An aspartate juts from a helix of the target, an ABM domain-containing protein from the Terrabacteria group, placing a negative charge at the rim of a hydrophobic patch between helices and strands. The binder is a nanobody modelled against this site. Every structure here is computed, and every gain, loss or lack of change is likewise an estimate, not a measurement.

Target sequence: MGSSMIRYQVRPGRADENVALIEAVYAQLAAERPEGIHYATFRLPDGVSFMHIVIDSDQPGRILGELAAFKAFVGEIDSRCEEPPIATELTLVGSYAVAS

Starting nanobody: QVQLQESGGGLVQPGGSLRLSCAASGSSLSLSIVGWYRQAPGKQREPVAISHSNGRTNYAEPVKGRFTISRDNAQNKVYLQMNSLKPEDTAVYYCWLFDLRIFESSWGQGTQVTVSS

The two are predicted to dock like this:
């Protein structure tokens, strides 16, 4: 069980593509509702940076990695990135209305 | 799960060279971003060199021209060739991997590099 932040920056002109791929991931999550994952994704104010937040989840990558939409999202992400994804471990200090 | 095992650290004189190795298991390097970070006493861990899955590399400014990252995807190993070492390169060096399939990172335990006369 742990929390992390994954931050990256995509190349100019690739942000809408990245959003569309992320939206497909969340559509699949909403349909299948796997347990044990608490995840959110943000587009930062510069329009090209993204942040994925994992809150108090046990091995969320195993769950995400089995989703066809997630496989599509990650399949070309390294080539979409101007700055690569960097994961930073977080200590959960508190949460409200994020997960049950 | 992904495990990273570093080797090759040690004590070396200024101007000398070292080659760090990192053996990865539980993940394929061809589907990963890999690199080296370092942490000197009392300082935050900082990136040193990054090797992207598409062959691109990035280096921190203080090491450009002196350090070279390489990878062997078939053997699942990452290397850092460190030349022209300076006392300020003294740190614990950590292998780092970001697994693109599962969007998670892993760290090695670190290997000490000490540059001193």
């Amino acid at each position: 069980m742990g929390s992390s932040m994954i931050r990256y920056q995509v190349r100019p002109g690739r942000a809408d593509e990245n959003v569309a791929l992320i939206e497909a991931v969340y559509a699949q999550l909403a349909a299948e509702r796997p347990e044990g994952i608490h995840y959110a994704t943000f587009r930062l104010p510069d329009g090209v940076s993204f942040m994925h937040i994992v809150i108090d989840s046990d091995q969320p990558g195993r769950i995400l990695g089995e989703l066809a939409a997630f496989k599509a999202f990650v399949g070309e992400i390294d080539s979409r990135c101007e700055e690569p994804p960097i994961a930073t471990e977080l200590t959960l200090v508190g949460s409200y209305a994020v997960a049950s | 799960q992904v495990q990273l095992q570093e080797s090759g650290g040690g004590l070396v004189q200024p101007g000398g060279s070292l080659r760090l190795s990192c053996a990865a298991s539980g993940s394929s390097l061809s589907l990963s971003i890999v690199g080296w970070y370092r942490q000197a006493p009392g300082k935050q861990r900082e990136p040193v060199a990054i090797s992207h899955s598409n062959g691109r590399t990035n280096y921190a400014e203080p090491v450009k021209g002196r350090f070279t990252i390489s990878r062997d995807n078939a053997q699942n190993k990452v290397y850092l060739q460190m030349n022209s070492l300076k006392p300020e390169d003294t740190a614990v060096y950590y292998c780092w991997l970001f697994d693109l399939r599962i969007f998670e990172s892993s760290w090695g335990q670190g290997t000490q590099v000490t540059v001193s006369s």

Residues are numbered sequentially along each chain, not by an antibody scheme. That aspartate is target D78, and at the start it forms hydrogen bonds with H52 and S53 of the binder's CDR2. CDR3 covers the hydrophobic patch, with W96 and F98 on the strand side, L100, I102 and E104 on the helix side, and F103 spanning the two.

## Mutant 1: F98L

F98, in CDR3, rests against target I6, P85 and A87. With leucine in its place, the mutant ranks lower than the starting design. No reliable pose emerges, but leucine is also hydrophobic, which suggests that the ring's size or flat shape matters.

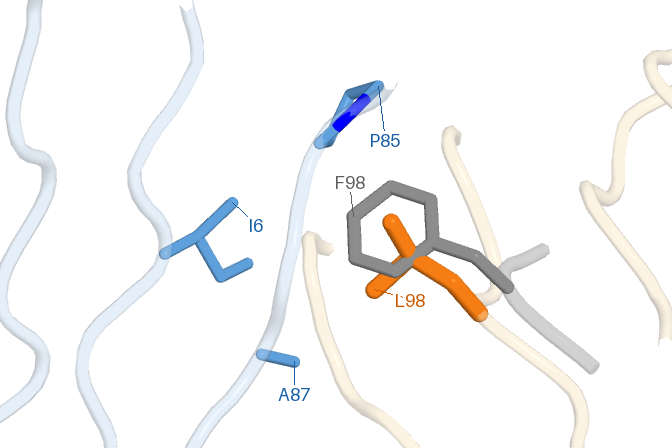
F98L near target I6, P85 and A87, with the old side chain in gray, the new one in orange and target residues in blue. These views use one predicted model apiece and draw its polar contacts as dashes; the text counts only contacts that most of the models share.

## Mutant 2: L100F

This edit puts an aromatic ring in place of CDR3's L100, which touches target D78. Predicted binding is reduced. The binder cannot be placed with confidence; perhaps the ring is too bulky for the space beside the helix.

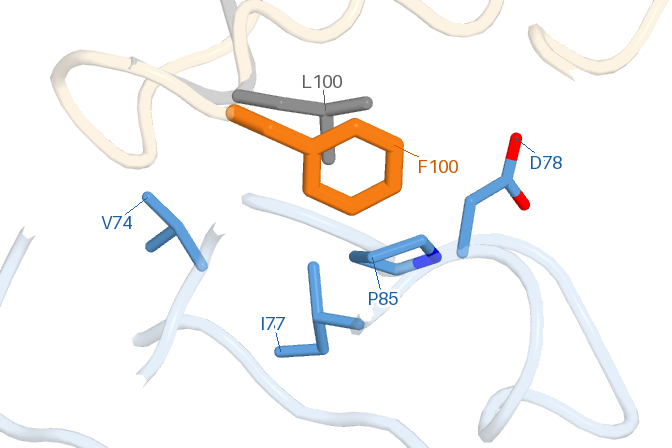
L100F with target V74, I77, D78 and P85.

## Mutant 3: F98K

Lysine replaces the binder ring that lies on target I6, P85 and A87. The mutant ranks far lower. Its pose is uncertain, and a likely cost is burying a charge against nonpolar residues that cannot replace the water around it.

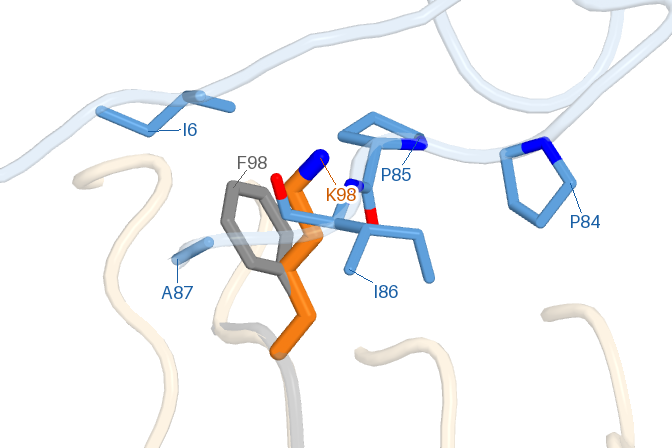
F98K laid onto the earlier design's pose, near target I6, P85, I86 and A87.

## Mutant 4: R101D

R101 in CDR3 only grazes target G65, F70 and V74, and aspartate both shortens it and reverses its charge. Predicted binding is improved, making this the best design so far, and R101D is carried forward.

D101 itself just brushes target F70 and V74, but the binder shifts. Its I33 moves from target D78 to I86, its Y37 reaches target E89 and its N54 meets target P84, while binder H52 and the S53 backbone give up hydrogen bonds to D78. The gain may come from this resettling toward the target's strand more than from any contact of the aspartate.

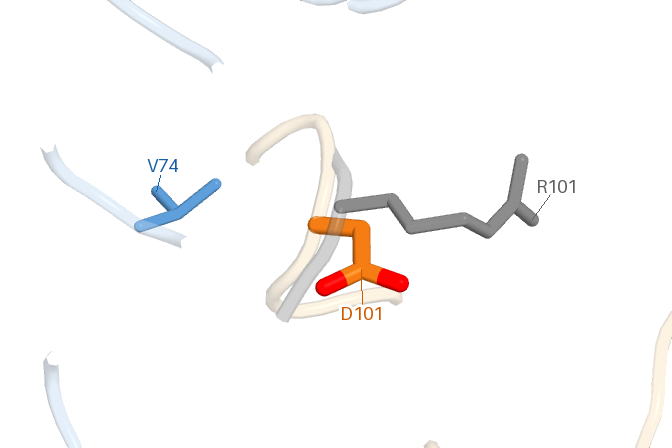
R101D beside target V74.

## Mutant 5: N54T

In CDR2, N54 now leans on target P84, and the edit swaps it for the branched threonine. This ranks lower than the best design so far. The binder adopts a different pose, with T54 only skimming target D78, so asparagine may help hold CDR2 against the loop around P84.

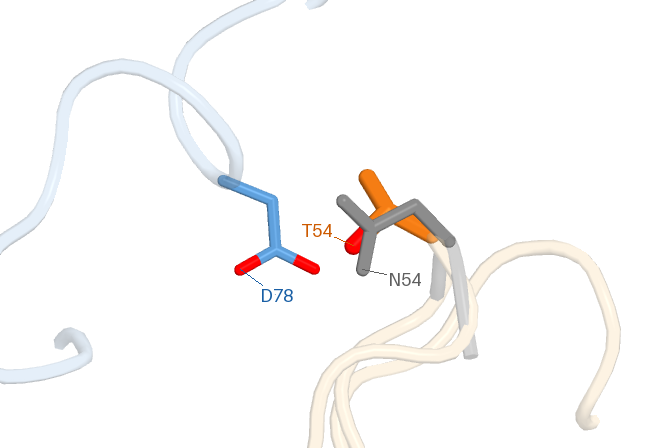
N54T near target D78, with the old binder laid onto the new pose.

## Mutant 6: F98E

Binder F98, which now contacts target S4, I6 and A87, becomes glutamate. The mutant is predicted to bind far more weakly, and it has no dependable pose. Taken with the lysine result, this suggests that the largely nonpolar surface here accepts neither sign of charge.

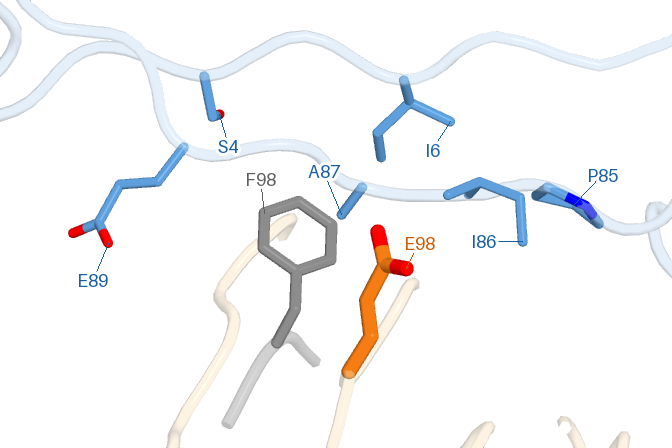
F98E among target S4, I6, A87 and E89.

## Mutant 7: F103I

F103 of CDR3 sits among target I6, H52, F70 and F73. Changing it to isoleucine sharply reduces predicted binding. The new contacts are too uncertain to read, but a smaller, branched side chain probably cannot match the fit of a ring among other aromatic rings.

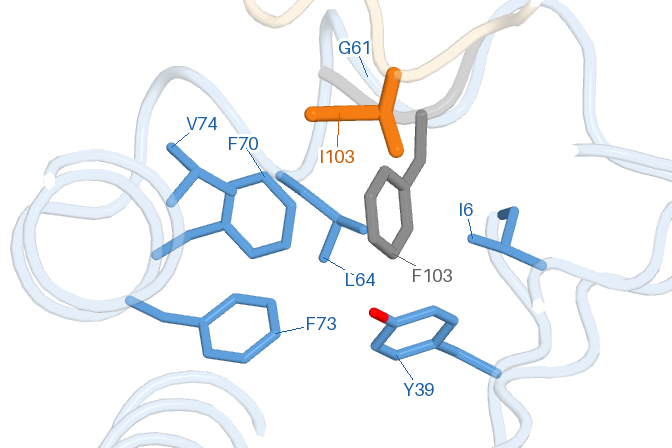
F103I with target I6, Y39, L64, F70 and F73.

## Mutant 8: F103V

Valine, smaller still, takes the place of the same binder ring between target I6, H52, F70 and F73. The design ranks far lower, again without a trustworthy pose. Valine presumably leaves much of the pocket empty.

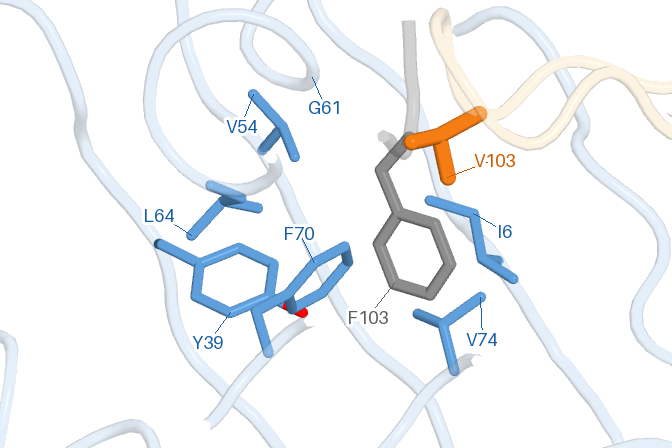
F103V with target I6, Y39, V54, L64 and F70.

## Mutant 9: S53R

S53 in CDR2 has no lasting contact with the target in the best design so far. With arginine there, the mutant is predicted to bind more tightly. R53 forms a salt bridge with target D78, and binder F103 adds a contact with target V54. Arginine's length and positive charge probably let it reach a partner that serine no longer holds. R101D+S53R becomes the best design so far.

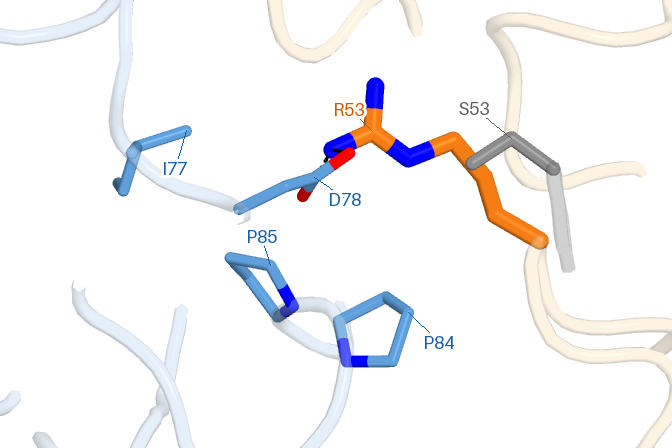
S53R near target I77, D78, P84 and P85.

## Mutant 10: D101W

Binder D101, in glancing contact with target F70 and V74, is exchanged for tryptophan. Predicted binding is greatly reduced, and the pose is unresolved. Since both arginine and tryptophan fare worse than aspartate, the position may prefer a short side chain, a negative charge or both.

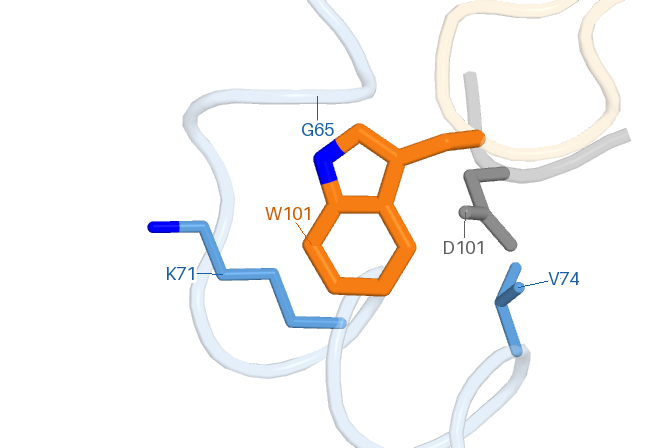
D101W near target G65, K71 and V74.

## Mutant 11: F103L

Leucine replaces binder F103, now enclosed by target I6, Y39, H52, V54, L64, F70 and F73. The mutant ranks far lower. L103 stays in the pocket but loses target H52 and F73, and a new backbone hydrogen bond between binder I102 and target G61 does not make up for it. As with isoleucine and valine, hydrophobicity alone seems insufficient: filling this pocket appears to take the ring.

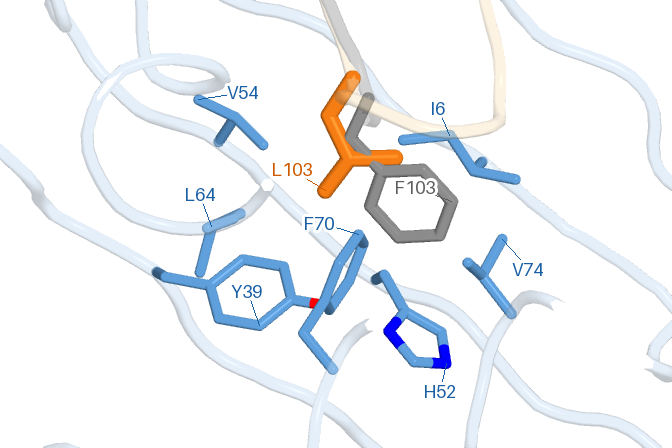
F103L among target I6, Y39, H52, V54, L64 and F70.

## Mutant 12: W96N

W96 in CDR3 lies against target A87 and E89 and donates a hydrogen bond to E89. When it becomes asparagine, the design is predicted to bind much more weakly.

N96 finds no stable partner and the pose shifts. Binder I33 leaves target I86 and A87, and binder Y37 loses its hydrogen bond to the E89 backbone, although binder R45 gains a salt bridge with E89. The broad indole probably keeps this face of the nanobody seated on the strand.

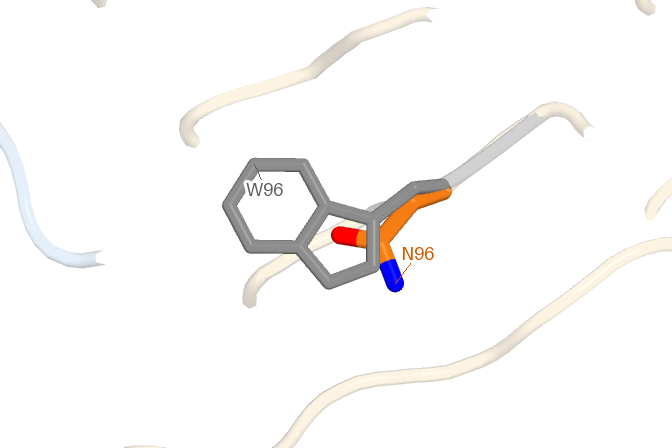
W96N with the old binder laid onto the new pose and no target residue close enough to draw.

## Mutant 13: L100K

Binder L100 makes only light contact with target I6, V74 and P85, and lysine brings a charge to that spot. The result ranks far below the best design so far. K100 meets target I77 in a shifted pose, where binder I33 and Y37 slide along the target toward P85 and I86. Even a lightly engaged residue can matter, here perhaps because its nonpolar surroundings disfavor a charge.

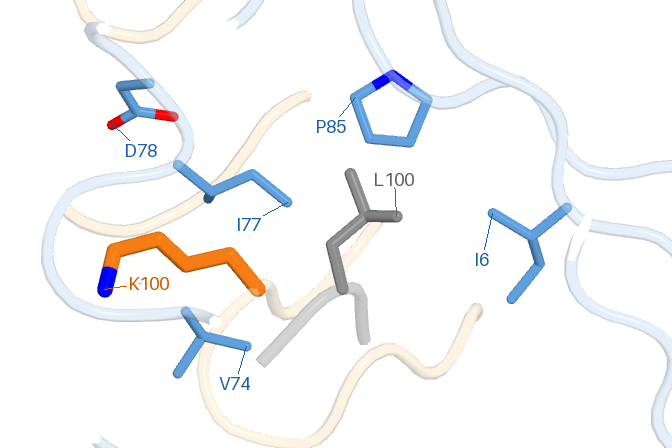
L100K with target I6, V74, I77, D78 and P85.

## Mutant 14: F98I

Isoleucine stands in for binder F98 over target S4, I6 and A87. Predicted binding is much reduced. I98 touches target P85 instead, and as the pose shifts, binder I33 trades target I86 and A87 for D78 and P84. The shorter side chain seems unable to reach across the sheet as the ring does.

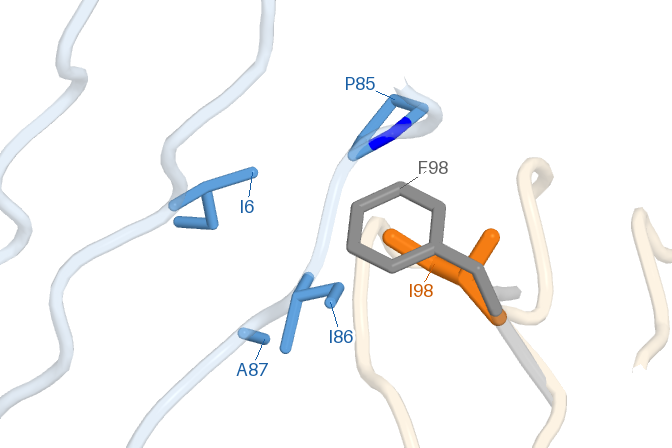
F98I near target I6, P85, I86 and A87, with the old binder laid onto the new pose.

## Mutant 15: I102P

I102 of CDR3 covers target G61 and G65, glycines that leave a flat spot on a helix. Proline at this position ranks lower. It keeps both contacts, but binder F103 loses target V54 and F73, and binder E104 loses target Q59. Proline's constrained backbone may bend the loop enough to unseat its neighbors.

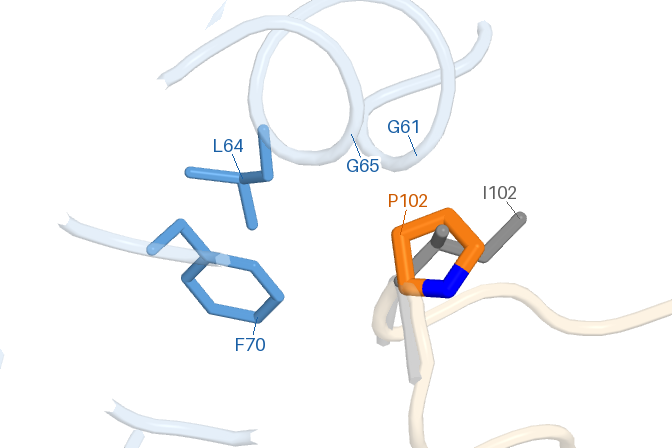
I102P against target G61, L64, G65 and F70.

## Mutant 16: W96K

This edit puts lysine where binder W96 contacts target A87 and hydrogen-bonds to E89. The mutant is predicted to bind far more weakly. K96 makes a hydrogen bond to the A87 backbone but no salt bridge with E89, and binder I33 and Y37 lose contacts along the strand. As with asparagine, a polar group appears to be a poor substitute for tryptophan's wide surface.

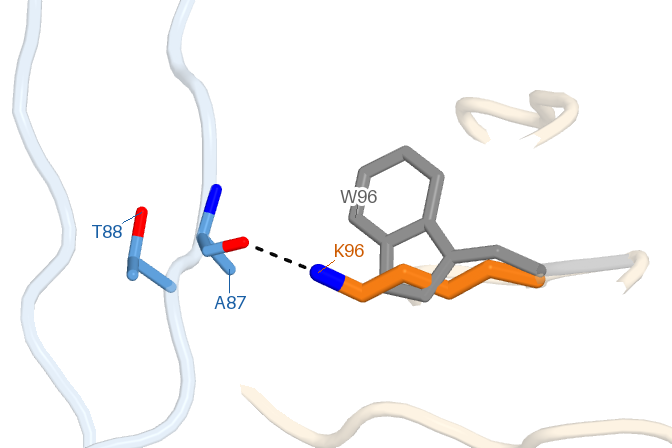
W96K near target A87 and T88, with the old binder laid onto the new pose.

## Mutant 17: I102W

Binder I102, over target G61 and G65, grows into a tryptophan. Predicted binding is essentially unchanged, and the edit is not kept. W102 spreads across target R62, G65 and E66, while binder E104 exchanges target Q59 and G61 for a salt bridge and a hydrogen bond with R62. There seems to be room for bulk here, with gains and losses roughly cancelling.

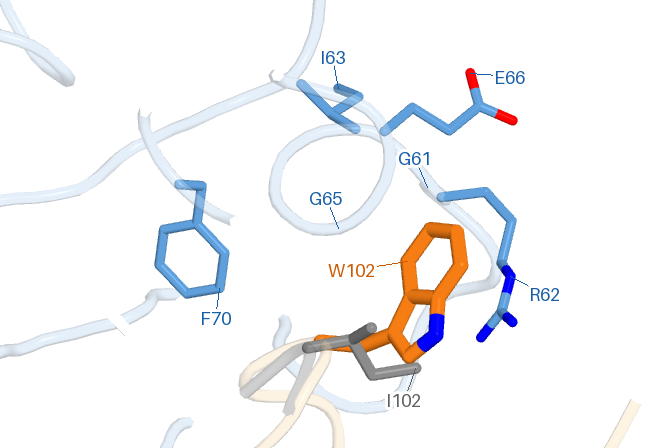
I102W beside target G61, R62, G65 and E66.

## Mutant 18: F98L

Leucine is tried again, now in the R101D+S53R design, where binder F98 touches target S4, I6 and A87. The mutant ranks far lower. Like isoleucine, L98 ends up on target P85 in a shifted pose. Binder R53 gains contacts with target V74 and D78, but binder I33 and Y37 lose strand contacts, which again suggests that the ring helps position the whole nanobody.

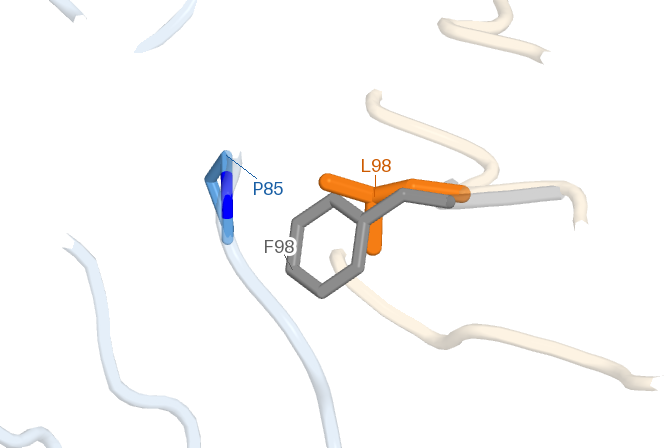
F98L beside target P85, with the old binder laid onto the new pose.

## Mutant 19: R53D

Aspartate replaces binder R53, the salt-bridge partner of target D78. Predicted binding is strongly reduced. The D53 backbone forms a hydrogen bond with D78, but the negative side chains now lie close together, and the binder shifts, losing strand contacts at its I33 and Y37. Turning an attraction into a repulsion is the likely cause.

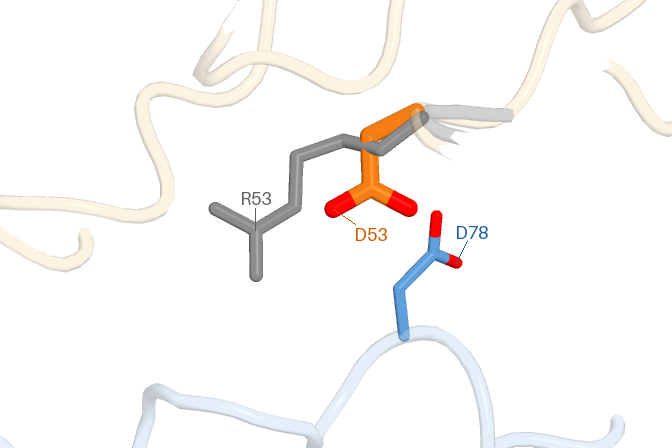
R53D beside target D78, with the old binder laid onto the new pose.

## What the predictions favor

The best design overall is R101D+S53R, which ranks far higher than the start and has a confidently predicted interface.

Final nanobody: QVQLQESGGGLVQPGGSLRLSCAASGSSLSLSIVGWYRQAPGKQREPVAISHRNGRTNYAEPVKGRFTISRDNAQNKVYLQMNSLKPEDTAVYYCWLFDLDIFESSWGQGTQVTVSS

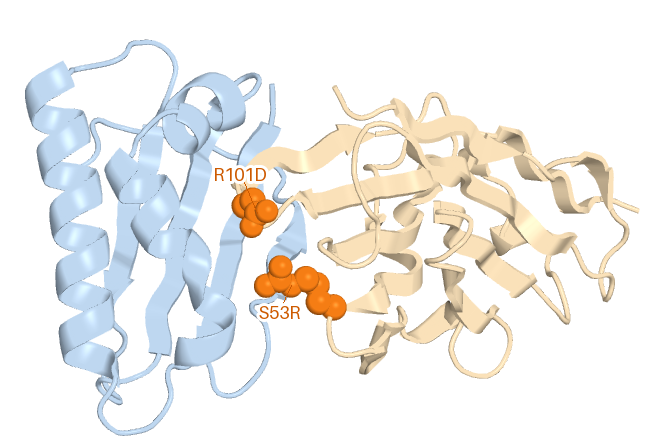
The whole final complex, with the target in pale blue, the binder in pale orange and the side chains changed by R101D+S53R as orange spheres.

The predictions favor a binder built around the aromatic residues of CDR3. F103 fills the pocket lined by target I6, Y39, H52, V54, L64, F70 and F73; F98 covers target S4, I6 and A87; and W96 lies on target A87 and E89. Every replacement tried at these positions ranks lower, including the aliphatic ones at 98 and 103. Binder I33 and Y37, never edited, extend the interface along the target strand from I86 to E89, and many lower-ranking mutants disturb their contacts.

At the acidic rim, the predictions favor a long, positive side chain at binder position 53 to pair with target D78. Next to it, asparagine is preferred to threonine at 54, and in the final model binder N54 and R56 both engage target E83. Elsewhere in CDR3, leucine does best of those tried at 100 and aspartate at 101, while 102 accepts either isoleucine or tryptophan.

The binder changes to avoid, by these estimates, are shrinking or charging the aromatic anchors, placing phenylalanine or lysine at 100, adding bulk at 101, putting proline at 102, and facing target D78 with another negative charge.